Learning from substitutions in a helical minibinder against a fungal AA1-like protein

The target is the AA1-like domain-containing protein from the Colletotrichum gloeosporioides species complex: MHLSLTALFLSLGAAVFGSPTPLSSDLEDIAKRVPYNTCKLDITEIRTCEPQDRNLYTRFRLEGPNQVLWHETPQLSAPGLSINPSKPLELKEAGMEYILKITGRHDKDDVEFRYGLLTWTTDSTSGFAKCRGVTADDWNKGGSHCRTDSRQFQCEFAC

The binder is a 79-residue minibinder, and its starting sequence is: MKKDFKKLSKLFDKIIATSSLKAKRKIAFYIAALVSGNISASQFIAKLKSMSPLITNSKDFKEFLKVLKKLIEEEEKKQ

Structure prediction before any mutation:
């Protein structure tokens, strides 16, 4: 949270944005006057217990503008495509202006996305890149035994 | 404060009236990145300035950047 101006230094610009303010809402409204492209990303986050150093995967369907299919994770990629933070998944199809980067996190339940200058997560619910949970209940917390579990989200983002 | 935003909004409309769809979308994309917290205000202004060759209405674009910078600085003061 921001402190009083008497307490601190020059690089407050980044701290001002990223949360709702009157100016950020006004700027968002201006930007939305432009008919921008919207991409759809239906994504499953998958967490496995084994082996010890493999635990984060995804399966997803990515549609570009006008519902053009850009990617659907092959069935043979079991349990999915790796999104471990040491080597995030990077996707570039012919119609994409930027690389879509998908990164899982070991210390958080969310998945992080980057497309050009946009960064969001499966917890992002407003703005130009957002998701909603389809089956985003809590991870399996039953008993002393780990098991593979998954959560599904529907995301959309300016592209 | 309200006056400055109304001016910004009108300047935006003038700029996009003669801009290509690609240029319009880039401006909107940079605004989206700023309001999402993905880039700093200084990075944002630099990105917009780099678009000057793509903007036909250079007069209104310069004024747009000036008013926008003022509004951002005022918002930063409130924090």
């Amino acid at each position: 949270m921001h402190l009083s101006l008497t307490a601190l230094f020059l690089s407050l610009g980044a701290a001002v944005f990223g949360s709702p303010t009157p100016l950020s809402s006004d700027l968002e409204d201006i930007a939305k006057r432009v008919p921008y492209n919207t991409c759809k990303l239906d994504i499953t986050e998958i967490r496995t217990c084994e082996p010890q150093d493999r635990n984060l995967y995804t399966r997803f369907r990515l549609e570009g503008p006008n519902q053009v299919l850009w990617h659907e994770t092959p069935q043979l990629s079991a349990p999915g495509l790796s999104i471990n933070p040491s080597k995030p998944l990077e996707l570039k199809e012919a119609g994409m202006e930027y690389i879509l980067k998908i990164t899982g996190r070991h210390d958080k339940d969310d998945v992080e996305f980057r497309y050009g200058l946009l960064t969001w997560t499966t917890d992002s619910t407003s703005g130009f890149a957002k998701c909603r949970g389809v089956t985003a209940d809590d991870w399996n917390k039953g008993g002393s035994h780990c098991r593979t579990d998954s959560r599904q989200f529907q995301c959309e983002f300016a592209c | 404060m309200k006056k400055d935003f109304k001016k910004l909004s009108k300047l935006f409309d003038k700029i996009i009236a003669t801009s290509s769809l690609k240029a319009k979308r880039k401006i909107a994309f940079y605004i989206a990145a700023l309001v999402s917290g993905n880039i700093s205000a200084s990075q944002f202004i630099a990105k917009l300035k780099s678009m000057s060759p793509l903007i036909t209405n250079s007069k209104d674009f310069k004024e747009f950047l000036k008013v926008l910078k003022k509004l951002i600085e005022e918002e930063e003061k409130k924090q």

Every structure and every change in binding described here is a model's prediction; none has been observed in an experiment.

The starting design is a bundle of four helices. In its modelled pose, helices 1 and 2 do most of the work. Helix 1 lies along a target helix, where the binder's Phe5 and Phe12 pack on the target's Ile30, and Ser9 and Asp13 meet the target's Arg33. Helix 2 runs between that helix and a strand-and-loop surface around the target's Leu117, Leu118 and Phe128. Helix 4 adds Leu71, Ile72, Glu75 and Glu76 at the edge, near the target's Val16, Phe17 and Leu23. Each candidate below is compared with the parent, meaning the best design so far.

The first candidate carries S36W. Ser36 sits near the end of helix 2 and only grazes the target's Gly18 and Leu118. The candidate is far inferior by the score, so the parent is unchanged. The model finds no dependable placement for Trp36, perhaps because so large a side chain does not fit where a small one sat.

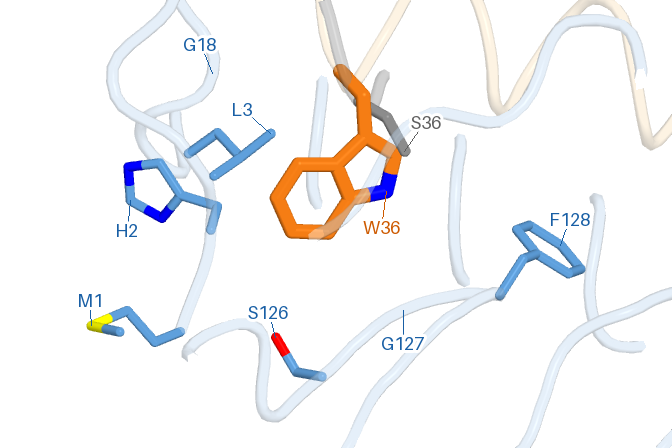
Close-up of S36W, with the old side chain in gray, the new one in orange and target residues including Gly18, Gly127 and Phe128 in blue. Here and below, any dashes link polar atoms that lie close in one sampled model; a bond that most other predictions lack is treated as absent in the text.

The next candidate is N38S/Q43E. Asn38, in the loop after helix 2, hydrogen-bonds to the backbone of the target's Leu117 and packs on Leu118 and Thr119. Gln43, in helix 3, has no steady contact. This pair is favored by the calculation and becomes the new parent. Ser38 now hydrogen-bonds to the target's Thr119, both backbone and side chain, while Glu43 merely brushes Leu117. A short polar side chain seems to suit this polar spot, though the two substitutions are not separated.

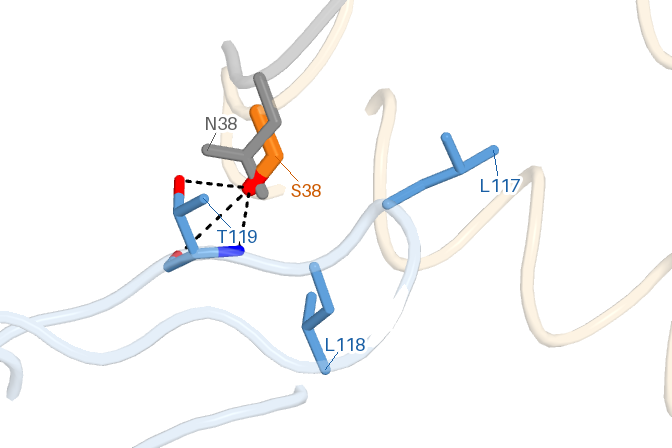
Close-up of N38S beside the target's Leu117, Leu118 and Thr119.

L71R/E76M changes helix 4. Leu71 packs on the target's Leu23, and Glu76 packs on Val16. The candidate scores about level with the parent, which stays. Arg71 keeps Leu23 and adds a salt bridge with the target's Asp26, and Met76 reaches Ala15 and Phe17. Yet the backbone hydrogen bond between the binder's Val35 and the target's Gly18 disappears, so gains and losses may offset each other.

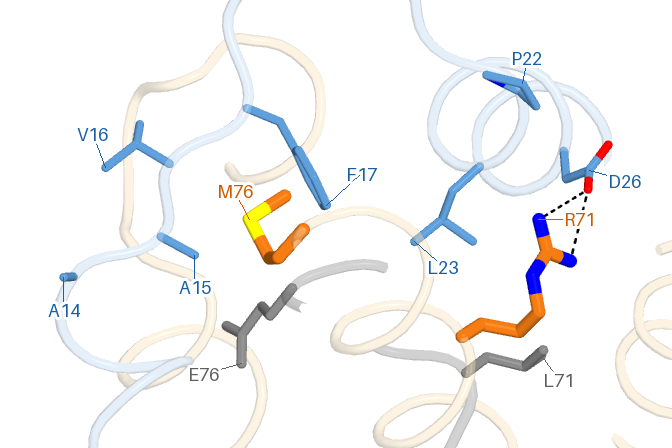
Close-up of L71R and E76M near the target's Ala15, Phe17, Leu23 and Asp26.

K24F tests the start of helix 2, where Lys24 packs on the target's Val34. It is predicted to bind far worse, and the parent is kept. Phe24 still packs on Val34 and adds Pro35, but the neighboring Lys26 loses its salt bridge with the target's Glu97. That lost charge pairing may outweigh the extra nonpolar contact.

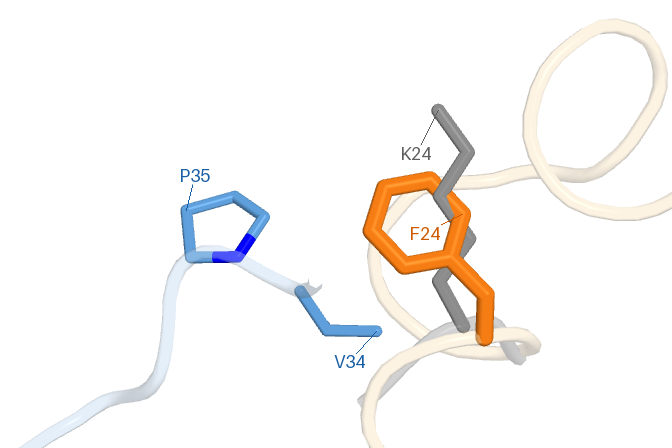
Close-up of K24F against the target's Val34 and Pro35.

A28F enlarges a side chain in the middle of helix 2. Ala28 packs only on the target's Val34. By the score this candidate is far superior, and it is the new parent. Phe28 packs on the target's Ala31, Val34, Tyr36, Phe128 and Ala158, and the binder's Arg25 now forms a salt bridge with Glu97. The likely reason is that a large aromatic ring covers a nonpolar area that alanine is too small to reach.

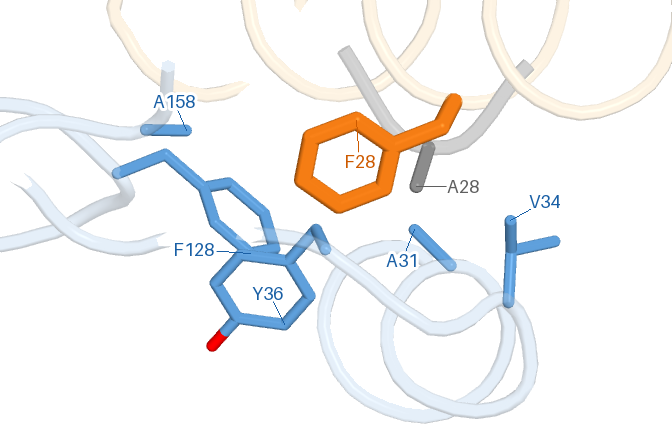
Close-up of A28F among the target's Ala31, Val34, Tyr36, Phe128 and Ala158.

A32Q/G37D comes next. Ala32, in helix 2, packs on the target's Phe128, and Gly37, in the following loop, lightly touches Phe17 and Gly18. The calculation strongly disfavors the pair, and the parent stands. Neither new side chain can be placed with confidence. A polar glutamine facing Phe128 is a plausible problem, but the aspartate could equally be at fault.

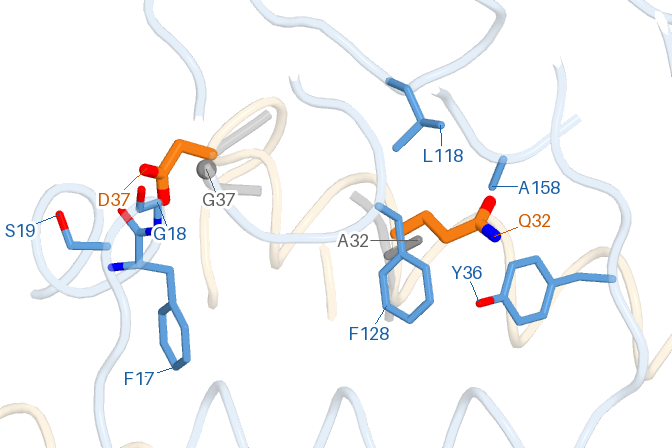
Close-up of A32Q and G37D, laid onto the parent's pose, near the target's Phe17, Gly18 and Phe128.

D13E/K69A pairs a contact residue with a bystander. Asp13, in helix 1, forms a salt bridge with the target's Arg33, while Lys69, in helix 4, has no steady contact. The candidate is predicted to bind far worse and is set aside. Its pose is not reliable. Glutamate keeps the negative charge but is longer, which may matter here; the pair leaves that open.

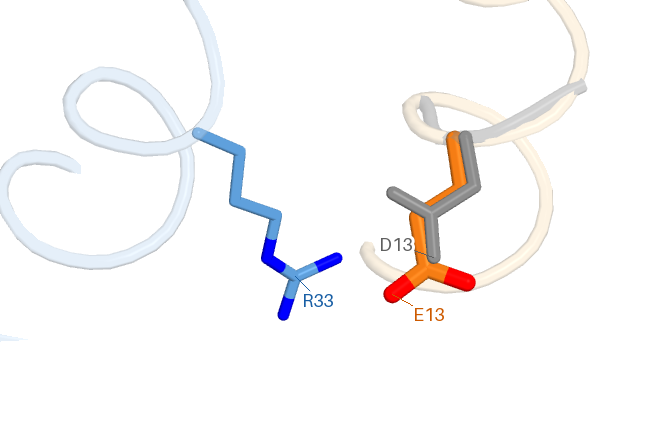
Close-up of D13E, laid onto the parent's pose, facing the target's Arg33.

K24Y/E73L returns to Lys24, still packed on the target's Val34, and adds Glu73 of helix 4, which touches nothing steadily. This candidate is inferior by the score, and the parent remains. Tyr24 keeps Val34 and Leu73 finds the target's Leu12, but Phe28 no longer packs on Val34 and the Val35 to Gly18 backbone hydrogen bond is lost. Those losses may explain the result.

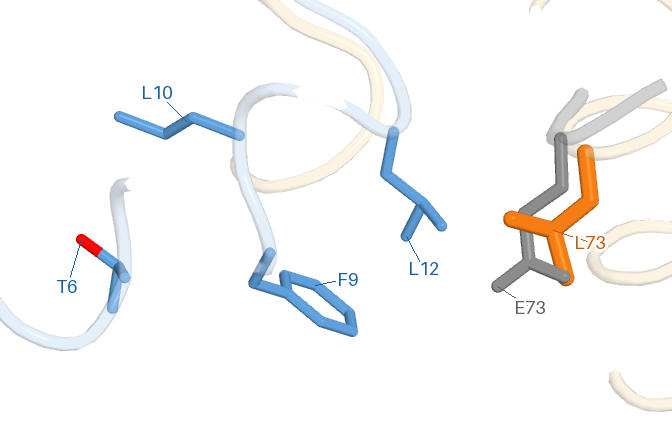
Close-up of E73L near the target's Thr6, Phe9, Leu10 and Leu12.

S9W/L71W places two tryptophans. Ser9, in helix 1, hydrogen-bonds to the target's Arg33 through both backbone and side chain; Leu71 packs on Leu23. The outcome is a large predicted loss, so neither substitution is kept. Trp9 packs on the target's Asp29, Ile30 and Arg33, and Trp71 on Leu23, Asp26 and Leu27. There is more packing, but the hydrogen bonds from position 9 are gone, a plausible part of the cost.

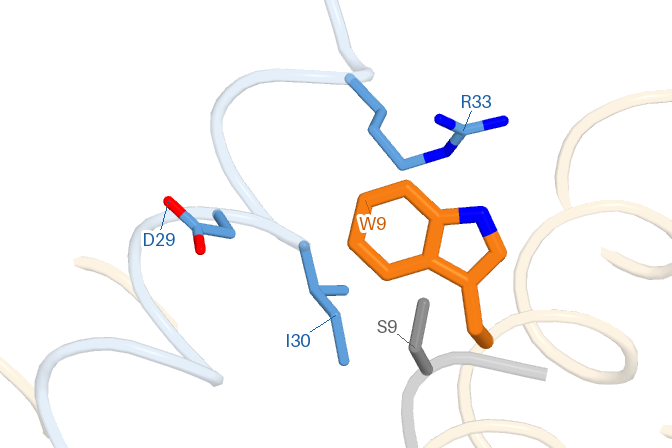
Close-up of S9W at the target's Asp29, Ile30 and Arg33.

F28Y/L71W asks whether Phe28, packed on the target's Ala31, Val34, Tyr36, Phe128 and Ala158, tolerates a hydroxyl, with Trp71 present again in place of the Leu71 that packs on Leu23. The calculation disfavors it by a wide margin, and the parent holds. Tyr28 touches the same five residues, but the whole pose shifts and Arg25 loses its salt bridge with the target's Glu97. The contacts do not show which substitution causes this.

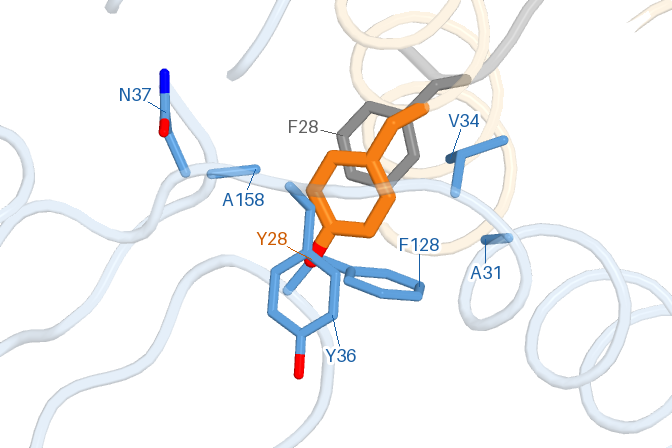
Close-up of F28Y with the target's Ala31, Val34, Tyr36, Phe128 and Ala158.

I31R/S40T changes Ile31, which packs on the target's Leu27 and Ala31 from helix 2, and Ser40, a loop residue just touching Ala14. It is far worse by the score and is not carried forward. The model offers no trustworthy pose. Putting a positive charge against nonpolar Leu27 and Ala31 is a likely cause, although S40T is not tested alone.

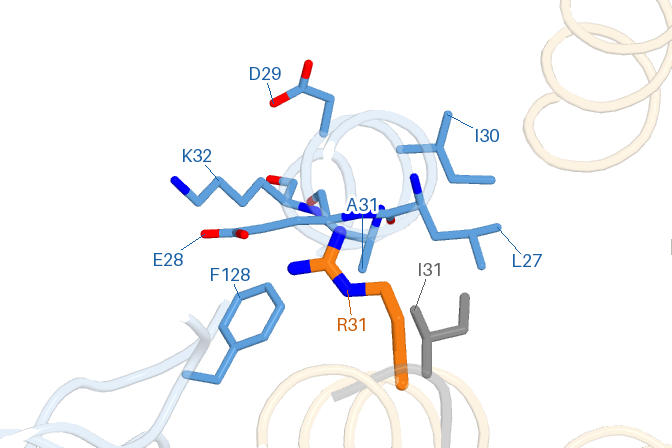
Close-up of I31R, laid onto the parent's pose, near the target's Leu27, Ile30 and Ala31.

L8M/E73N is a quieter pair. Leu8, in helix 1, makes slight contact with the target's Leu27 and Ile30, and Glu73 has no steady contact. The candidate is predicted to bind about as well as the parent, which is retained. Met8 packs on the same two residues and Asn73 still touches nothing. Methionine is nonpolar like leucine, which fits the small effect.

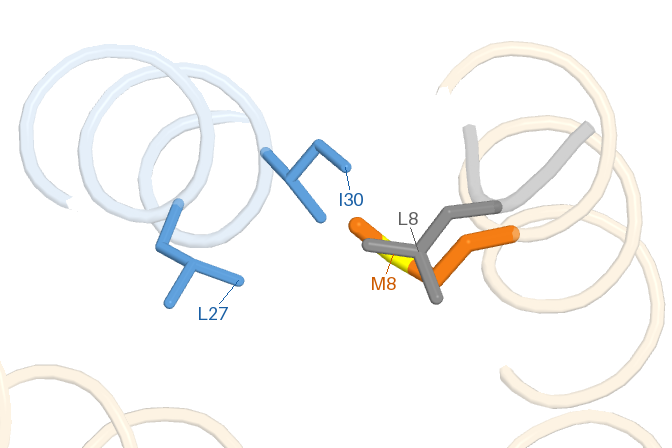
Close-up of L8M against the target's Leu27 and Ile30.

F12Y adds a hydroxyl in helix 1, where Phe12 packs on the target's Ile30, Arg33 and Val34. By the score there is little to choose between the two, and the parent stays. Tyr12 keeps Ile30 and hydrogen-bonds to its backbone, but loses its packing on Arg33 and Val34. The new polar contact may roughly pay for the lost packing.

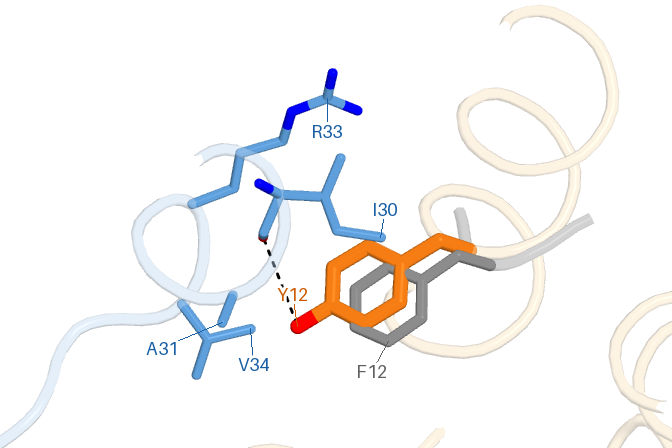
Close-up of F12Y near the target's Ile30, Arg33 and Val34.

K69V swaps a charged helix 4 residue, free of steady target contacts, for a nonpolar one. The calculation neither favors nor disfavors it clearly, and the parent continues. Val69 makes no steady contact either, consistent with a position outside the interface.

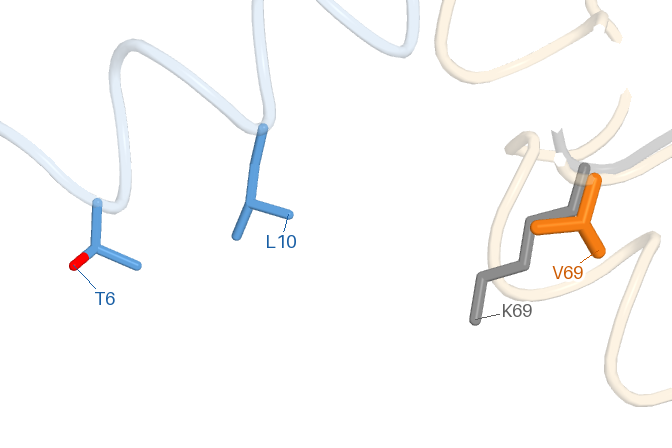
Close-up of K69V with the target's Thr6 and Leu10 nearby.

F28L/I45V trims two side chains. Phe28 has the five-residue contact described above; Ile45, in helix 3, has no steady contact. The candidate is predicted to bind far worse, leaving the parent in place. Leu28 keeps the target's Ala31, Val34 and Tyr36 but loses Phe128 and Ala158. Leucine is smaller and lacks the aromatic ring, a reasonable explanation, while Val45 still touches nothing.

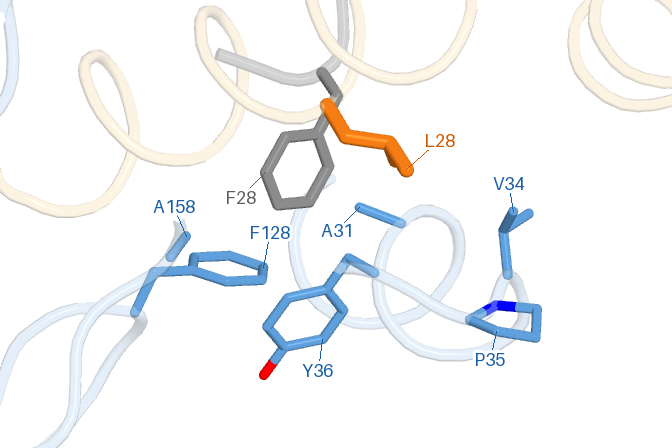
Close-up of F28L beside the target's Ala31, Val34, Tyr36, Phe128 and Ala158.

G37N/A41N revisits Gly37, which grazes the target's Phe17 and Gly18, and adds Ala41, a helix 3 residue without steady contact. It is far inferior by the score, and the parent is unchanged. No confident placement emerges, so there are no contacts to explain the result. Glycine's lack of a side chain may matter in this loop.

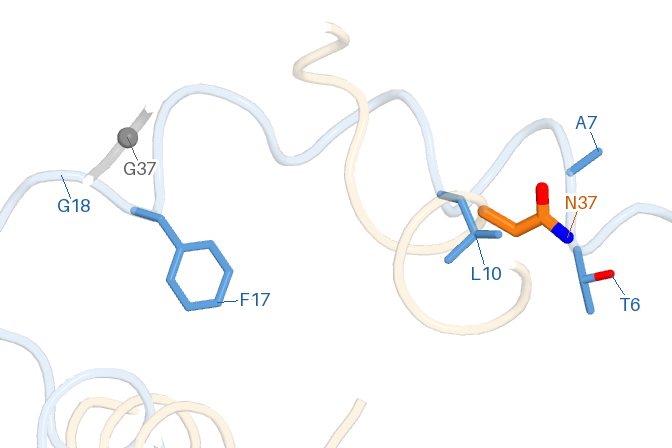
Close-up of G37N, laid onto the parent's pose, near the target's Phe17 and Gly18.

F5I/S36N joins the two ends of the interface. Phe5, in helix 1, packs on the target's Asp26 and Ile30; Ser36 brushes several residues, among them Leu118, Phe128 and Ala129. The pair is predicted to bind better and becomes the parent. Ile5 keeps only Asp26, whereas Asn36 packs on Leu118, Gly127 and Ala129 and hydrogen-bonds to the backbone of Phe128 and Ala129. The polar side chain at 36 is the likelier source of the gain, but the pair does not prove it.

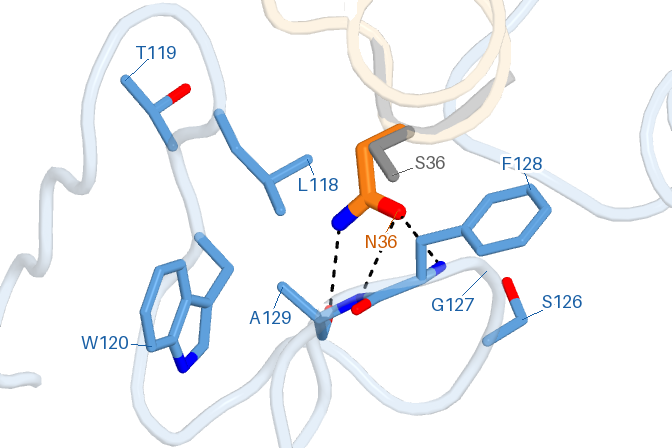
Close-up of S36N at the target's Leu118, Gly127, Phe128 and Ala129.

R25H changes a helix 2 residue that forms a salt bridge with the target's Glu97 and hydrogen-bonds to the backbone of Cys159. Its predicted binding is about equal, and the parent is kept. His25 hydrogen-bonds to Glu97 and packs on it, but gives up Cys159. Keeping a polar partner for Glu97 may be enough to hold level.

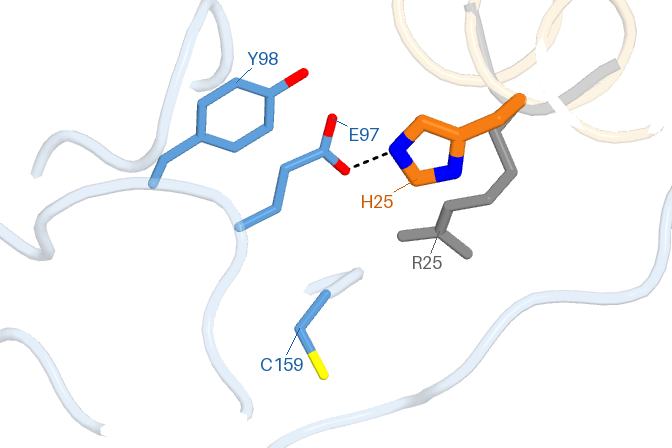
Close-up of R25H with the target's Glu97 and Cys159.

D13R/F29M reverses a charge and replaces a ring. Asp13 packs on the target's Arg33 and forms a salt bridge with it; Phe29, in helix 2, packs on Ala158 and Cys159. The calculation disfavors this candidate, and the parent stands. Arg13 sits close to Arg33, where like charges repel, while Met29 trades Cys159 for Leu118. The charge clash is a likely contributor, not an isolated cause.

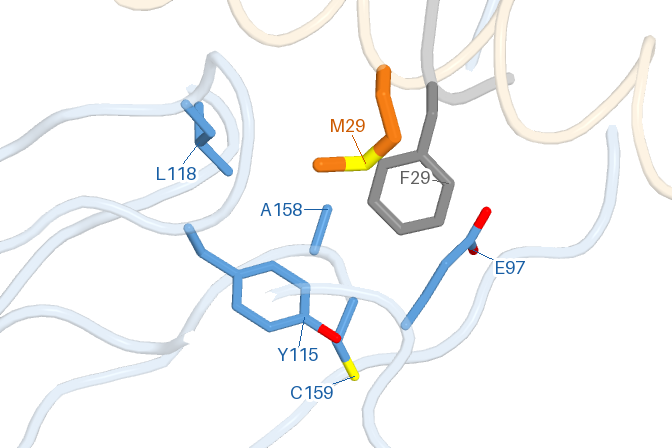
Close-up of F29M near the target's Leu118, Ala158 and Cys159.

The best design overall is therefore the parent carrying N38S/Q43E, A28F and F5I/S36N, predicted to bind far better than the starting design: MKKDIKKLSKLFDKIIATSSLKAKRKIFFYIAALVNGSISASEFIAKLKSMSPLITNSKDFKEFLKVLKKLIEEEEKKQ

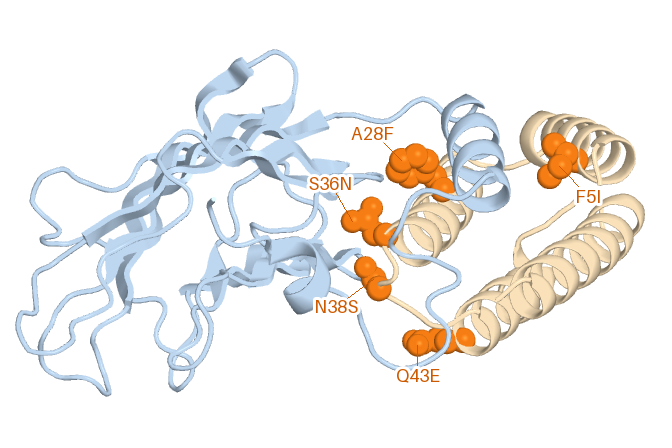
The whole complex, with the target in pale blue, the binder in pale orange and the side chains that differ from the start as orange spheres.

What does this target want from a binder? The predictions favor a large aromatic at position 28, filling the nonpolar area formed by the target's Ala31, Val34, Tyr36, Phe128 and Ala158. The gain from A28F is the clearest lesson, because it is tested alone; tyrosine and leucine there do far worse, though each arrives with a second substitution. Around this center, the predictions favor nonpolar side chains at 31 and 32, and at 12 either phenylalanine or tyrosine.

Polar side chains matter at the edges. Ser9 and Asp13 engage the target's Arg33, and a positive charge at 13 is best avoided. Arginine or histidine at 25 can serve Glu97. Serine at 38 and asparagine at 36 hydrogen-bond to the strand and loop near Thr119 and Phe128, although both come from pairs. Lysine at 24 is safer than phenylalanine, and probably than tyrosine.

The predictions warn against tryptophan at 36. They also give reason for caution over tryptophan at 71 and over replacing Gly37, each present in two poor pairs but never tested alone. Position 69 tolerates valine, so it is a poor place to seek affinity. The broader lesson is that added contact helps only when the surrounding hydrogen bonds, salt bridges and pose survive it.